Interviewer: Which surface does the binder cover? The target is a DUF2155 domain-containing protein from an unclassified Caulobacter, possibly just one domain of it.

Target sequence: MAIIQALDKVTTETMRFEAPVGQPIRYKTLIFTVRACETSAADEIAPVTAAYVVVDTQPKAVSGRIAPAGRQIYKGWMYANAPGVHPLEHPVYDAWLIACKASSPEAPVVKR

Starting minibinder: SVYDELRRLFEEFVRLARGGKLSLRELREEATDYVAEMLHIAEQAGDMEAFREFKRKVIRELRAVERERQ

Predicted complex (target, then binder):
């Protein structure tokens, strides 16, 4: 599961959200789909926390106009320790990887 | 032009917000939606300068309303 932070450049509002791997998550007019989220614990020289992220637009119609078709605007690795390496380059939004955490949907399981 | 039409429509939301007929939350949502719509239009027309001008104007107007309604 990835922790993503997004910025709306128009309103200056930020939001931090959880994005489970494989689950599309909507943020305003964007849809984030995280395909992988990994933390390198074996490389202590340069620990890497990275997620493979796909971002699509899903525009809303404004005042009597037909909503434009969505488009993929980002596909690649984001790195929590180097957010400037592969930034989401969008004129309205910014987004970056905060962390990867293990998905733990329930307490530890007792044997059946 | 499409730019002038969208600008005029957004300015109506600004007027409603100043008059208390629209909340700041609603105005912020419309602001982002209009800028995102203009981005799509400008990209297809190859006129990114029109987009930047529109975004700048929307942000200026939103900030003015925010200051008025602190």
């Amino acid at each position: 599961m990835a922790i993503i932070q997004a910025l709306d450049k128009v309103t200056t509002e930020t939001m931090r959200f959880e994005a489970p791997v494989g689950q599309p998550i909507r943020y305003k007019t964007l849809i984030f789909t995280v395909r992988a989220c990994e933390t390198s614990a074996a490389d202590e020289i340069a620990p890497v926390t990275a997620a493979y992220v796909v971002v699509d637009t899903q525009p809303k119609a404004v005042s009597g106009r037909i909503a434009p078709a969505g488009r993929q605007i980002y596909k690649g690795w984001m790195y929590a320790n180097a957010p400037g390496v592969h930034p989401l380059e969008h004129p309205v939004y910014d987004a970056w990887l905060i962390a990867c955490k293990a998905s733990s949907p329930e307490a530890p399981v007792v044997k059946r | 032009s499409v730019y002038d039409e969208l600008r005029r429509l957004f300015e109506e939301f600004v007027r409603l917000a100043r008059g208390g007929k629209l909340s700041l939350r609603e105005l912020r949502e419309e602001a982002t939606d209009y800028v995102a719509e203009m981005l799509h239009i400008a990209e297809q027309a190859g006129d990114m300068e029109a987009f930047r001008e529109f975004k700048r104007k929307v942000i200026r107007e939103l900030r003015a309303v925010e200051r008025e309604r602190q």

Designer: It covers mostly loops and a few strand residues, including the target's Asp8 to Glu13, Pro59 to Arg71 and His90 to Tyr93. The binder has three helices, and the second supplies most of the contacts. All structures and binding effects here are computed estimates that only experiments could confirm.

Interviewer: What does His40Asp do in the binder's second helix?

Designer: It comes out ahead in the prediction and becomes the parent sequence. Both side chains rest on the target's Pro68. Elsewhere, binder Val2, Asp33 and Glu37 gain contacts with target Arg65, Val62 and Ala61, respectively, although Glu37 leaves Val62's packing surface and its salt bridge to Arg65, and binder Leu39 leaves target His90. An acid may suit this positively charged loop.

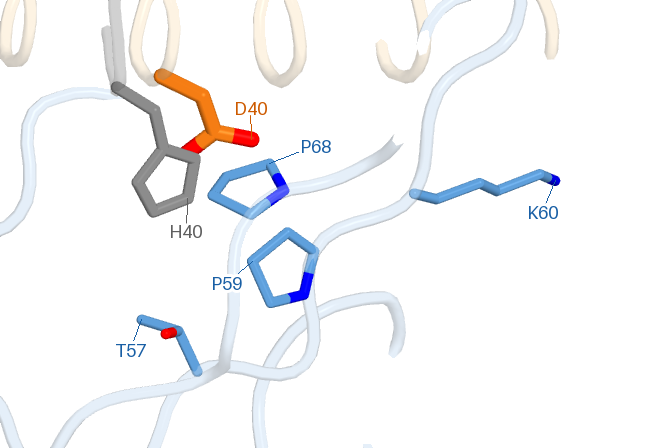
His40Asp near target Pro59, Lys60 and Pro68, with the old side chain gray, the new one orange and target residues blue. Only one of the repeated predictions is pictured each time, with dashes for its possible hydrogen bonds; only those that persist from model to model count as bonds in the text.

Interviewer: And Ala36Leu, in the same helix?

Designer: It ranks about level, so the parent stays. Alanine only grazes the target's Thr29, Val92 and Tyr93, while leucine sits firmly against them. The extra contact brings no evident benefit.

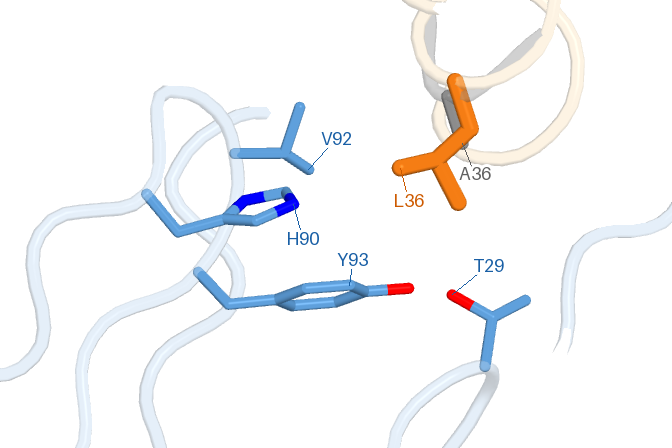
Ala36Leu with target Thr29, His90, Val92 and Tyr93.

Interviewer: How about Thr32Val, one turn earlier?

Designer: That is predicted to weaken binding greatly. Valine has threonine's shape and still lies against the target's Asp8 and Tyr93, but lacks the hydroxyl that hydrogen-bonds to Asp8. Leaving that acid beside a nonpolar group is probably costly.

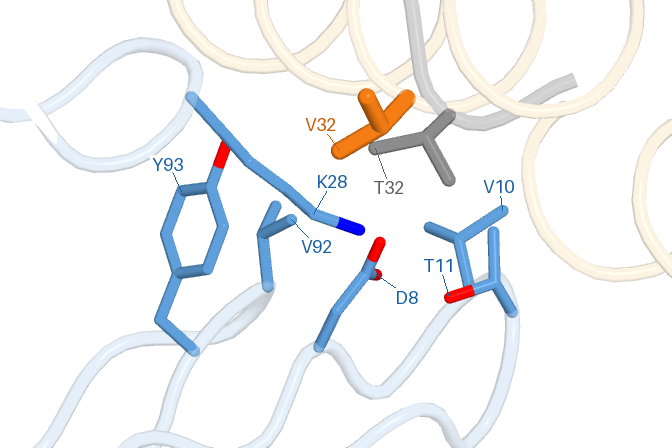
Thr32Val with target Asp8, Val10 and Tyr93.

Interviewer: What happens with Glu43Leu, further along that helix?

Designer: It ranks lower. Glutamate forms a salt bridge with the target's Arg71, which leucine merely brushes. Losing the charge pair is the likely cause.

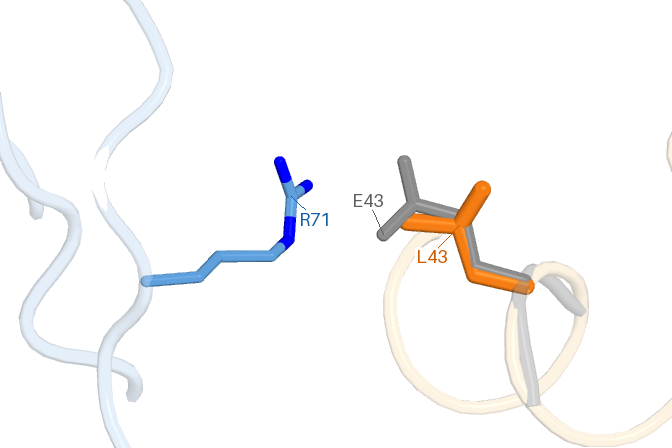
Glu43Leu beside target Arg71.

Interviewer: And Asp40Glu?

Designer: The prediction is essentially unchanged, and Asp40 stays. The longer acid keeps the target's Pro68, reaches Pro59 and makes a salt bridge with Arg71. But binder Asp33 and Glu37 lose contacts with target Val62 and Ala61, so gains and losses may cancel.

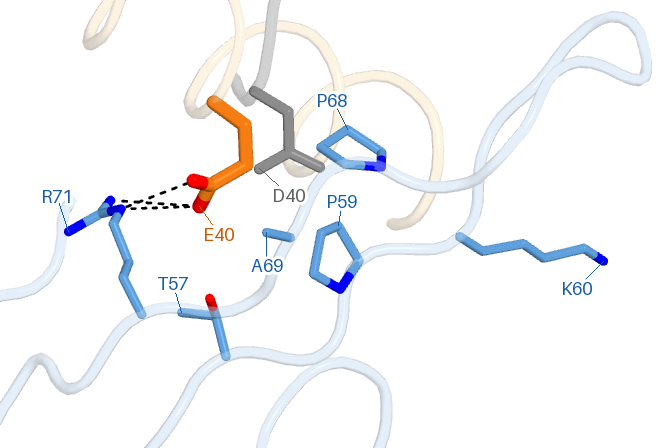
Asp40Glu with target Pro59, Pro68 and Arg71.

Interviewer: In the first helix, what about Glu5Ser?

Designer: This mutant comes out far behind in the prediction. Glutamate pairs with the target's Arg65, whereas short, neutral serine finds no lasting partner. Binder Val2 also lets go of Arg65, suggesting that the salt bridge holds this loop in place.

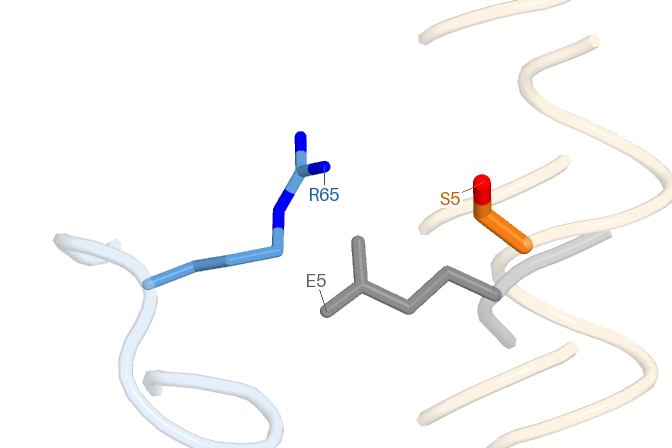
Glu5Ser beside target Arg65.

Interviewer: How does Thr32Asn fare?

Designer: It ranks much lower. Threonine sits against the target's Asp8 and Tyr93, but with asparagine the binder's placement is too uncertain to say what replaces those contacts.

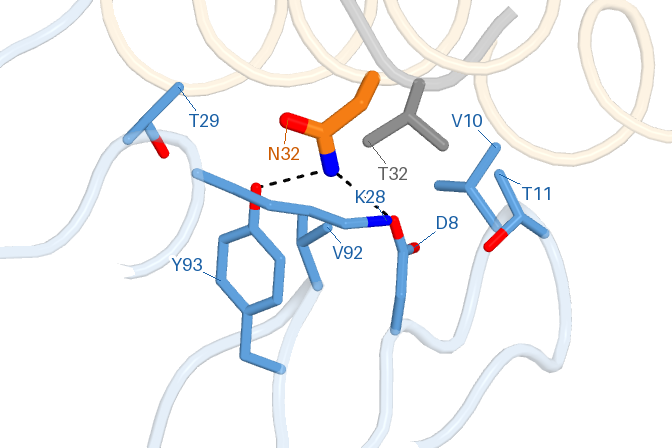
Thr32Asn with target Asp8, Thr29 and Tyr93.

Interviewer: And Glu37Pro, in the second helix?

Designer: Binding is predicted to weaken sharply. In the parent, glutamate touches the target's Ala61 and hydrogen-bonds to the backbone of Val62 and Ser63, as well as Ser63's side chain. Proline only leans on Val62. It cannot replace those bonds and may also distort the helix.

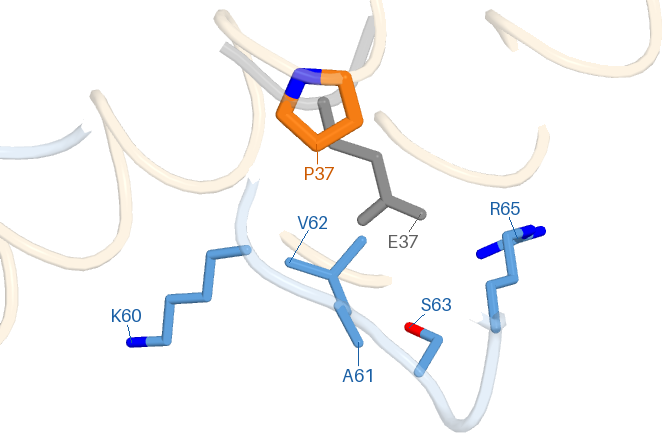
Glu37Pro with target Ala61, Val62 and Ser63.

Interviewer: What does Phe51Leu do in the third helix?

Designer: It falls well behind in the prediction. The phenyl ring lies against the target's Pro91 and Val92. Leucine is hydrophobic too, but smaller, and the modelled complex becomes unreliable, so any lost packing is an inference.

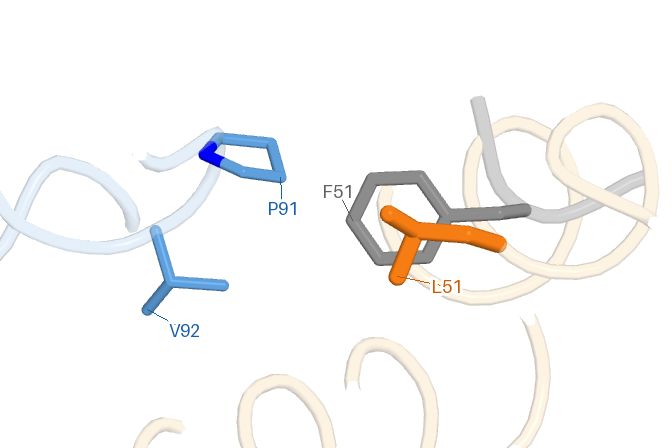
Phe51Leu beside target Pro91 and Val92.

Interviewer: And Ile59Lys, later in that helix?

Designer: It ranks much the same and is not kept. Lysine preserves isoleucine's contact with the target's Val10, presumably through its hydrocarbon stem. It adds a hydrogen bond to the backbone of target Lys9, without a clear return.

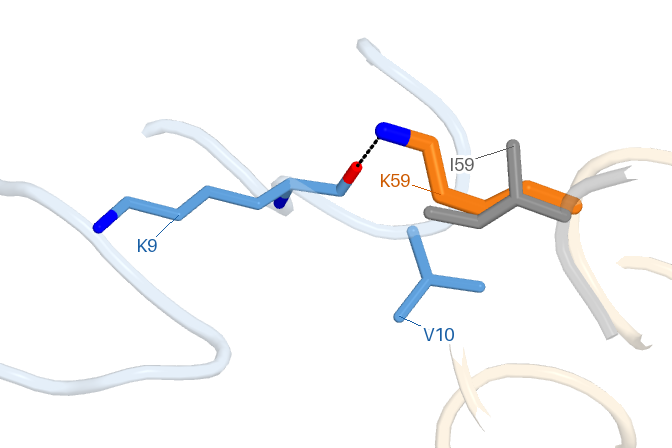
Ile59Lys beside target Lys9 and Val10.

Interviewer: What about Phe51Tyr?

Designer: It ranks far below the parent. Tyrosine keeps the target's Pro91 but loses Val92, and the salt bridge from binder Glu5 to target Arg65 disappears. The added hydroxyl may fit poorly and shift the binder.

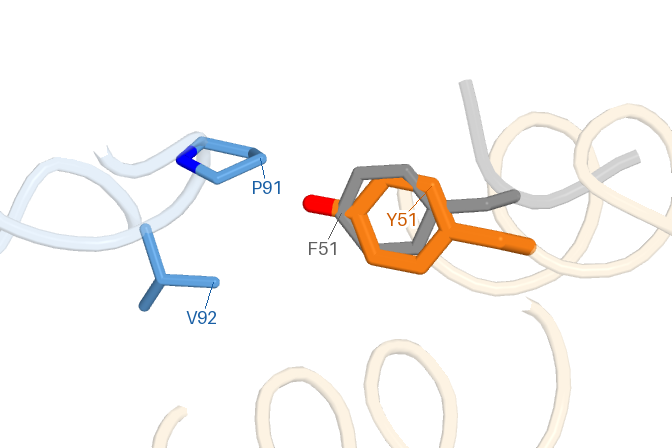
Phe51Tyr beside target Pro91 and Val92.

Interviewer: And Phe51Ile?

Designer: That change is predicted to weaken binding severely. As with leucine, no dependable arrangement of the complex emerges. A branched aliphatic group seems a poor substitute for the flat ring on the target's Pro91 and Val92.

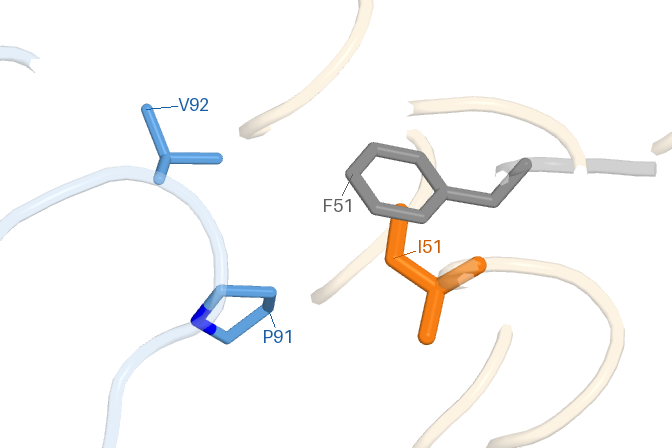
Phe51Ile beside target Pro91 and Val92.

Interviewer: How does Glu43Pro compare?

Designer: It comes out behind in the prediction. The salt bridge to the target's Arg71 goes, and proline makes no persistent contact. Leucine also ranks lower here, which points to the missing acid as the shared problem.

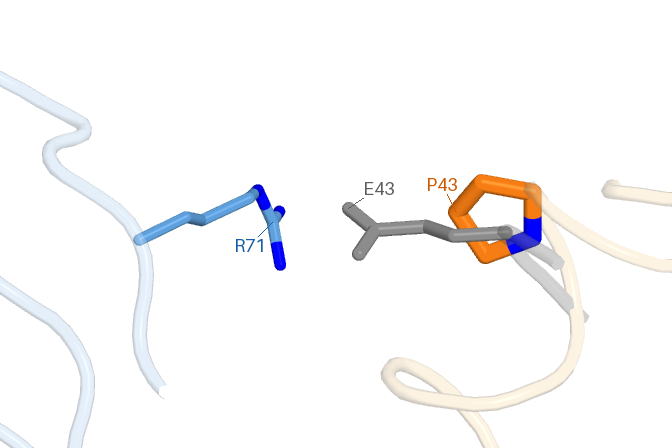
Glu43Pro beside target Arg71.

Interviewer: What about Thr32Arg?

Designer: Its rank is far lower. Arginine trades threonine's hydrogen bond to the target's Asp8 for a salt bridge, retains Tyr93 and reaches Val10, but brings its positive charge close to Lys28. Binder Glu5, Phe51 and Leu62 lose contacts with target Arg65, Val92 and Thr11. Bulk and repulsion probably disturb the wider fit.

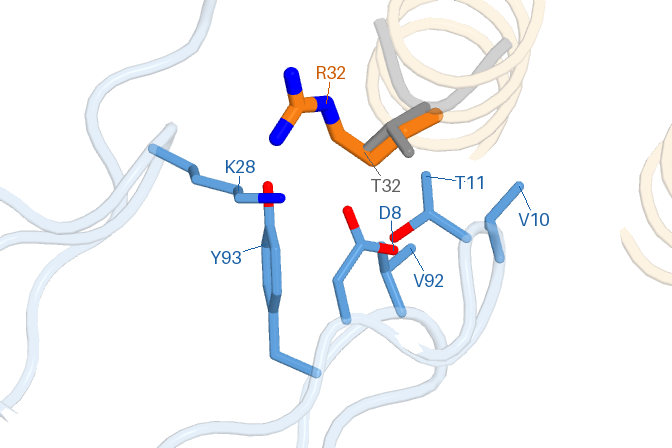
Thr32Arg with target Asp8, Val10, Lys28 and Tyr93.

Interviewer: And Arg8Glu, in the first helix?

Designer: It is predicted to strengthen binding, and joins Asp40 in the new parent sequence. Neither side chain stays in touch with the target, so contacts don't explain the gain. A more negative binder might suit the target's positive loop at a distance.

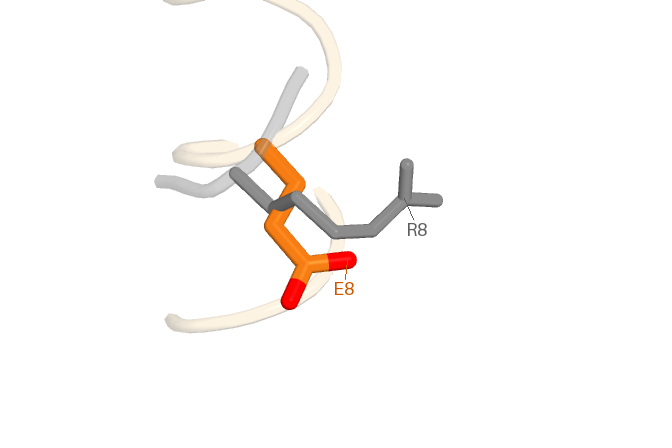
Arg8Glu, with no target residue near enough to draw.

Interviewer: What does Glu37Met do?

Designer: It ranks below the new parent. Methionine lies along the target's Ala61, Val62 and Pro68 but gives up glutamate's hydrogen bonds to Val62 and Ser63. As with proline, nonpolar contact apparently cannot make up for them.

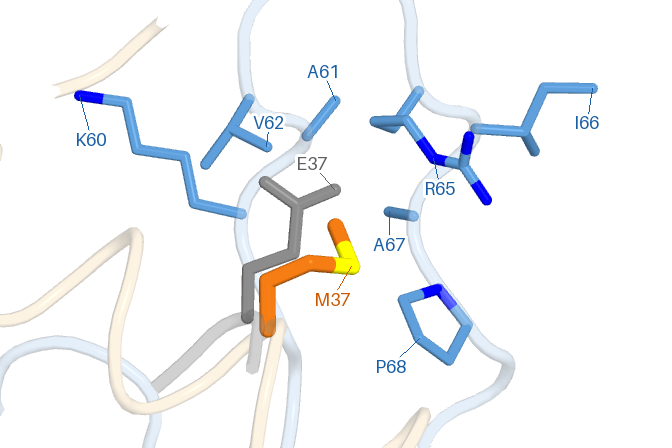
Glu37Met with target Ala61, Val62 and Pro68.

Interviewer: And Val2Tyr, near the binder's N terminus?

Designer: The prediction puts it behind. Valine rests against the target's Arg65, while tyrosine hydrogen-bonds to Ser63 instead. That bond seems not to repay the lost packing.

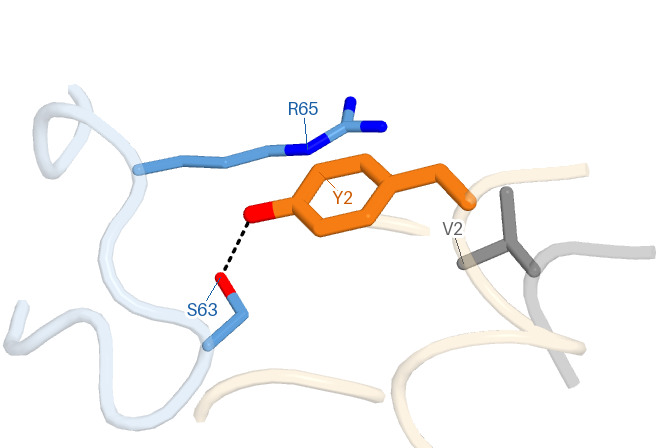
Val2Tyr with target Ser63 and Arg65.

Interviewer: How does Thr32Asn fare in this parent sequence?

Designer: Again it ranks much lower. Here asparagine hydrogen-bonds to the target's Asp8 and Tyr93, yet loses threonine's packing against Asp8. Hydrogen bonding alone appears insufficient: together with valine and arginine, this suggests the site needs both threonine's compact shape and its hydroxyl.

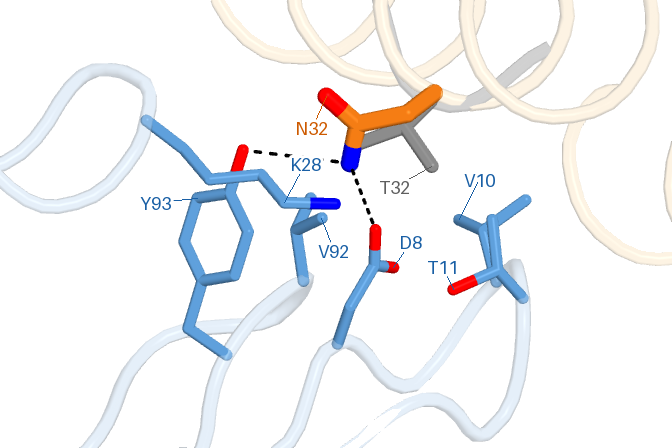
Thr32Asn with target Asp8, Val10 and Tyr93.

Interviewer: Which design is best overall?

Designer: Arg8Glu/His40Asp, which ranks far above the start and has a confidently predicted interface.

Final sequence: SVYDELRELFEEFVRLARGGKLSLRELREEATDYVAEMLDIAEQAGDMEAFREFKRKVIRELRAVERERQ

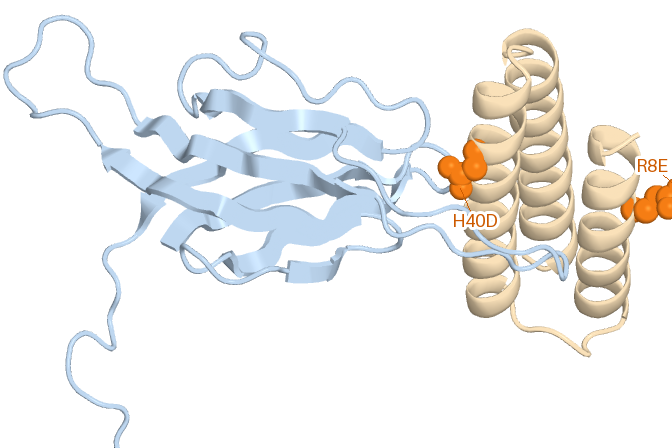
The final complex, with the target pale blue, the binder pale orange and the changed side chains as orange spheres.

Interviewer: So what does this target want from a binder?

Designer: The predictions favor threonine at binder position 32, against the target's Asp8 and Tyr93, and phenylalanine at 51, on Pro91 and Val92. Even close relatives rank far lower at both.

Along the target's positive loop they favor acids: Glu5 for Arg65, Glu43 for Arg71, Glu37 for hydrogen bonds to Val62 and Ser63, and aspartate or glutamate at 40. Glutamate is also preferred to arginine at binder position 8, despite making no steady contact. Valine is preferred to tyrosine at 2, while 36 and 59 tolerate the changes tried.

They argue against stripping the acids at 5, 37 and 43, placing proline at 37 or 43, or putting a bulky positive group at 32. Added contacts are no guarantee of stronger predicted binding, especially when they displace existing ones.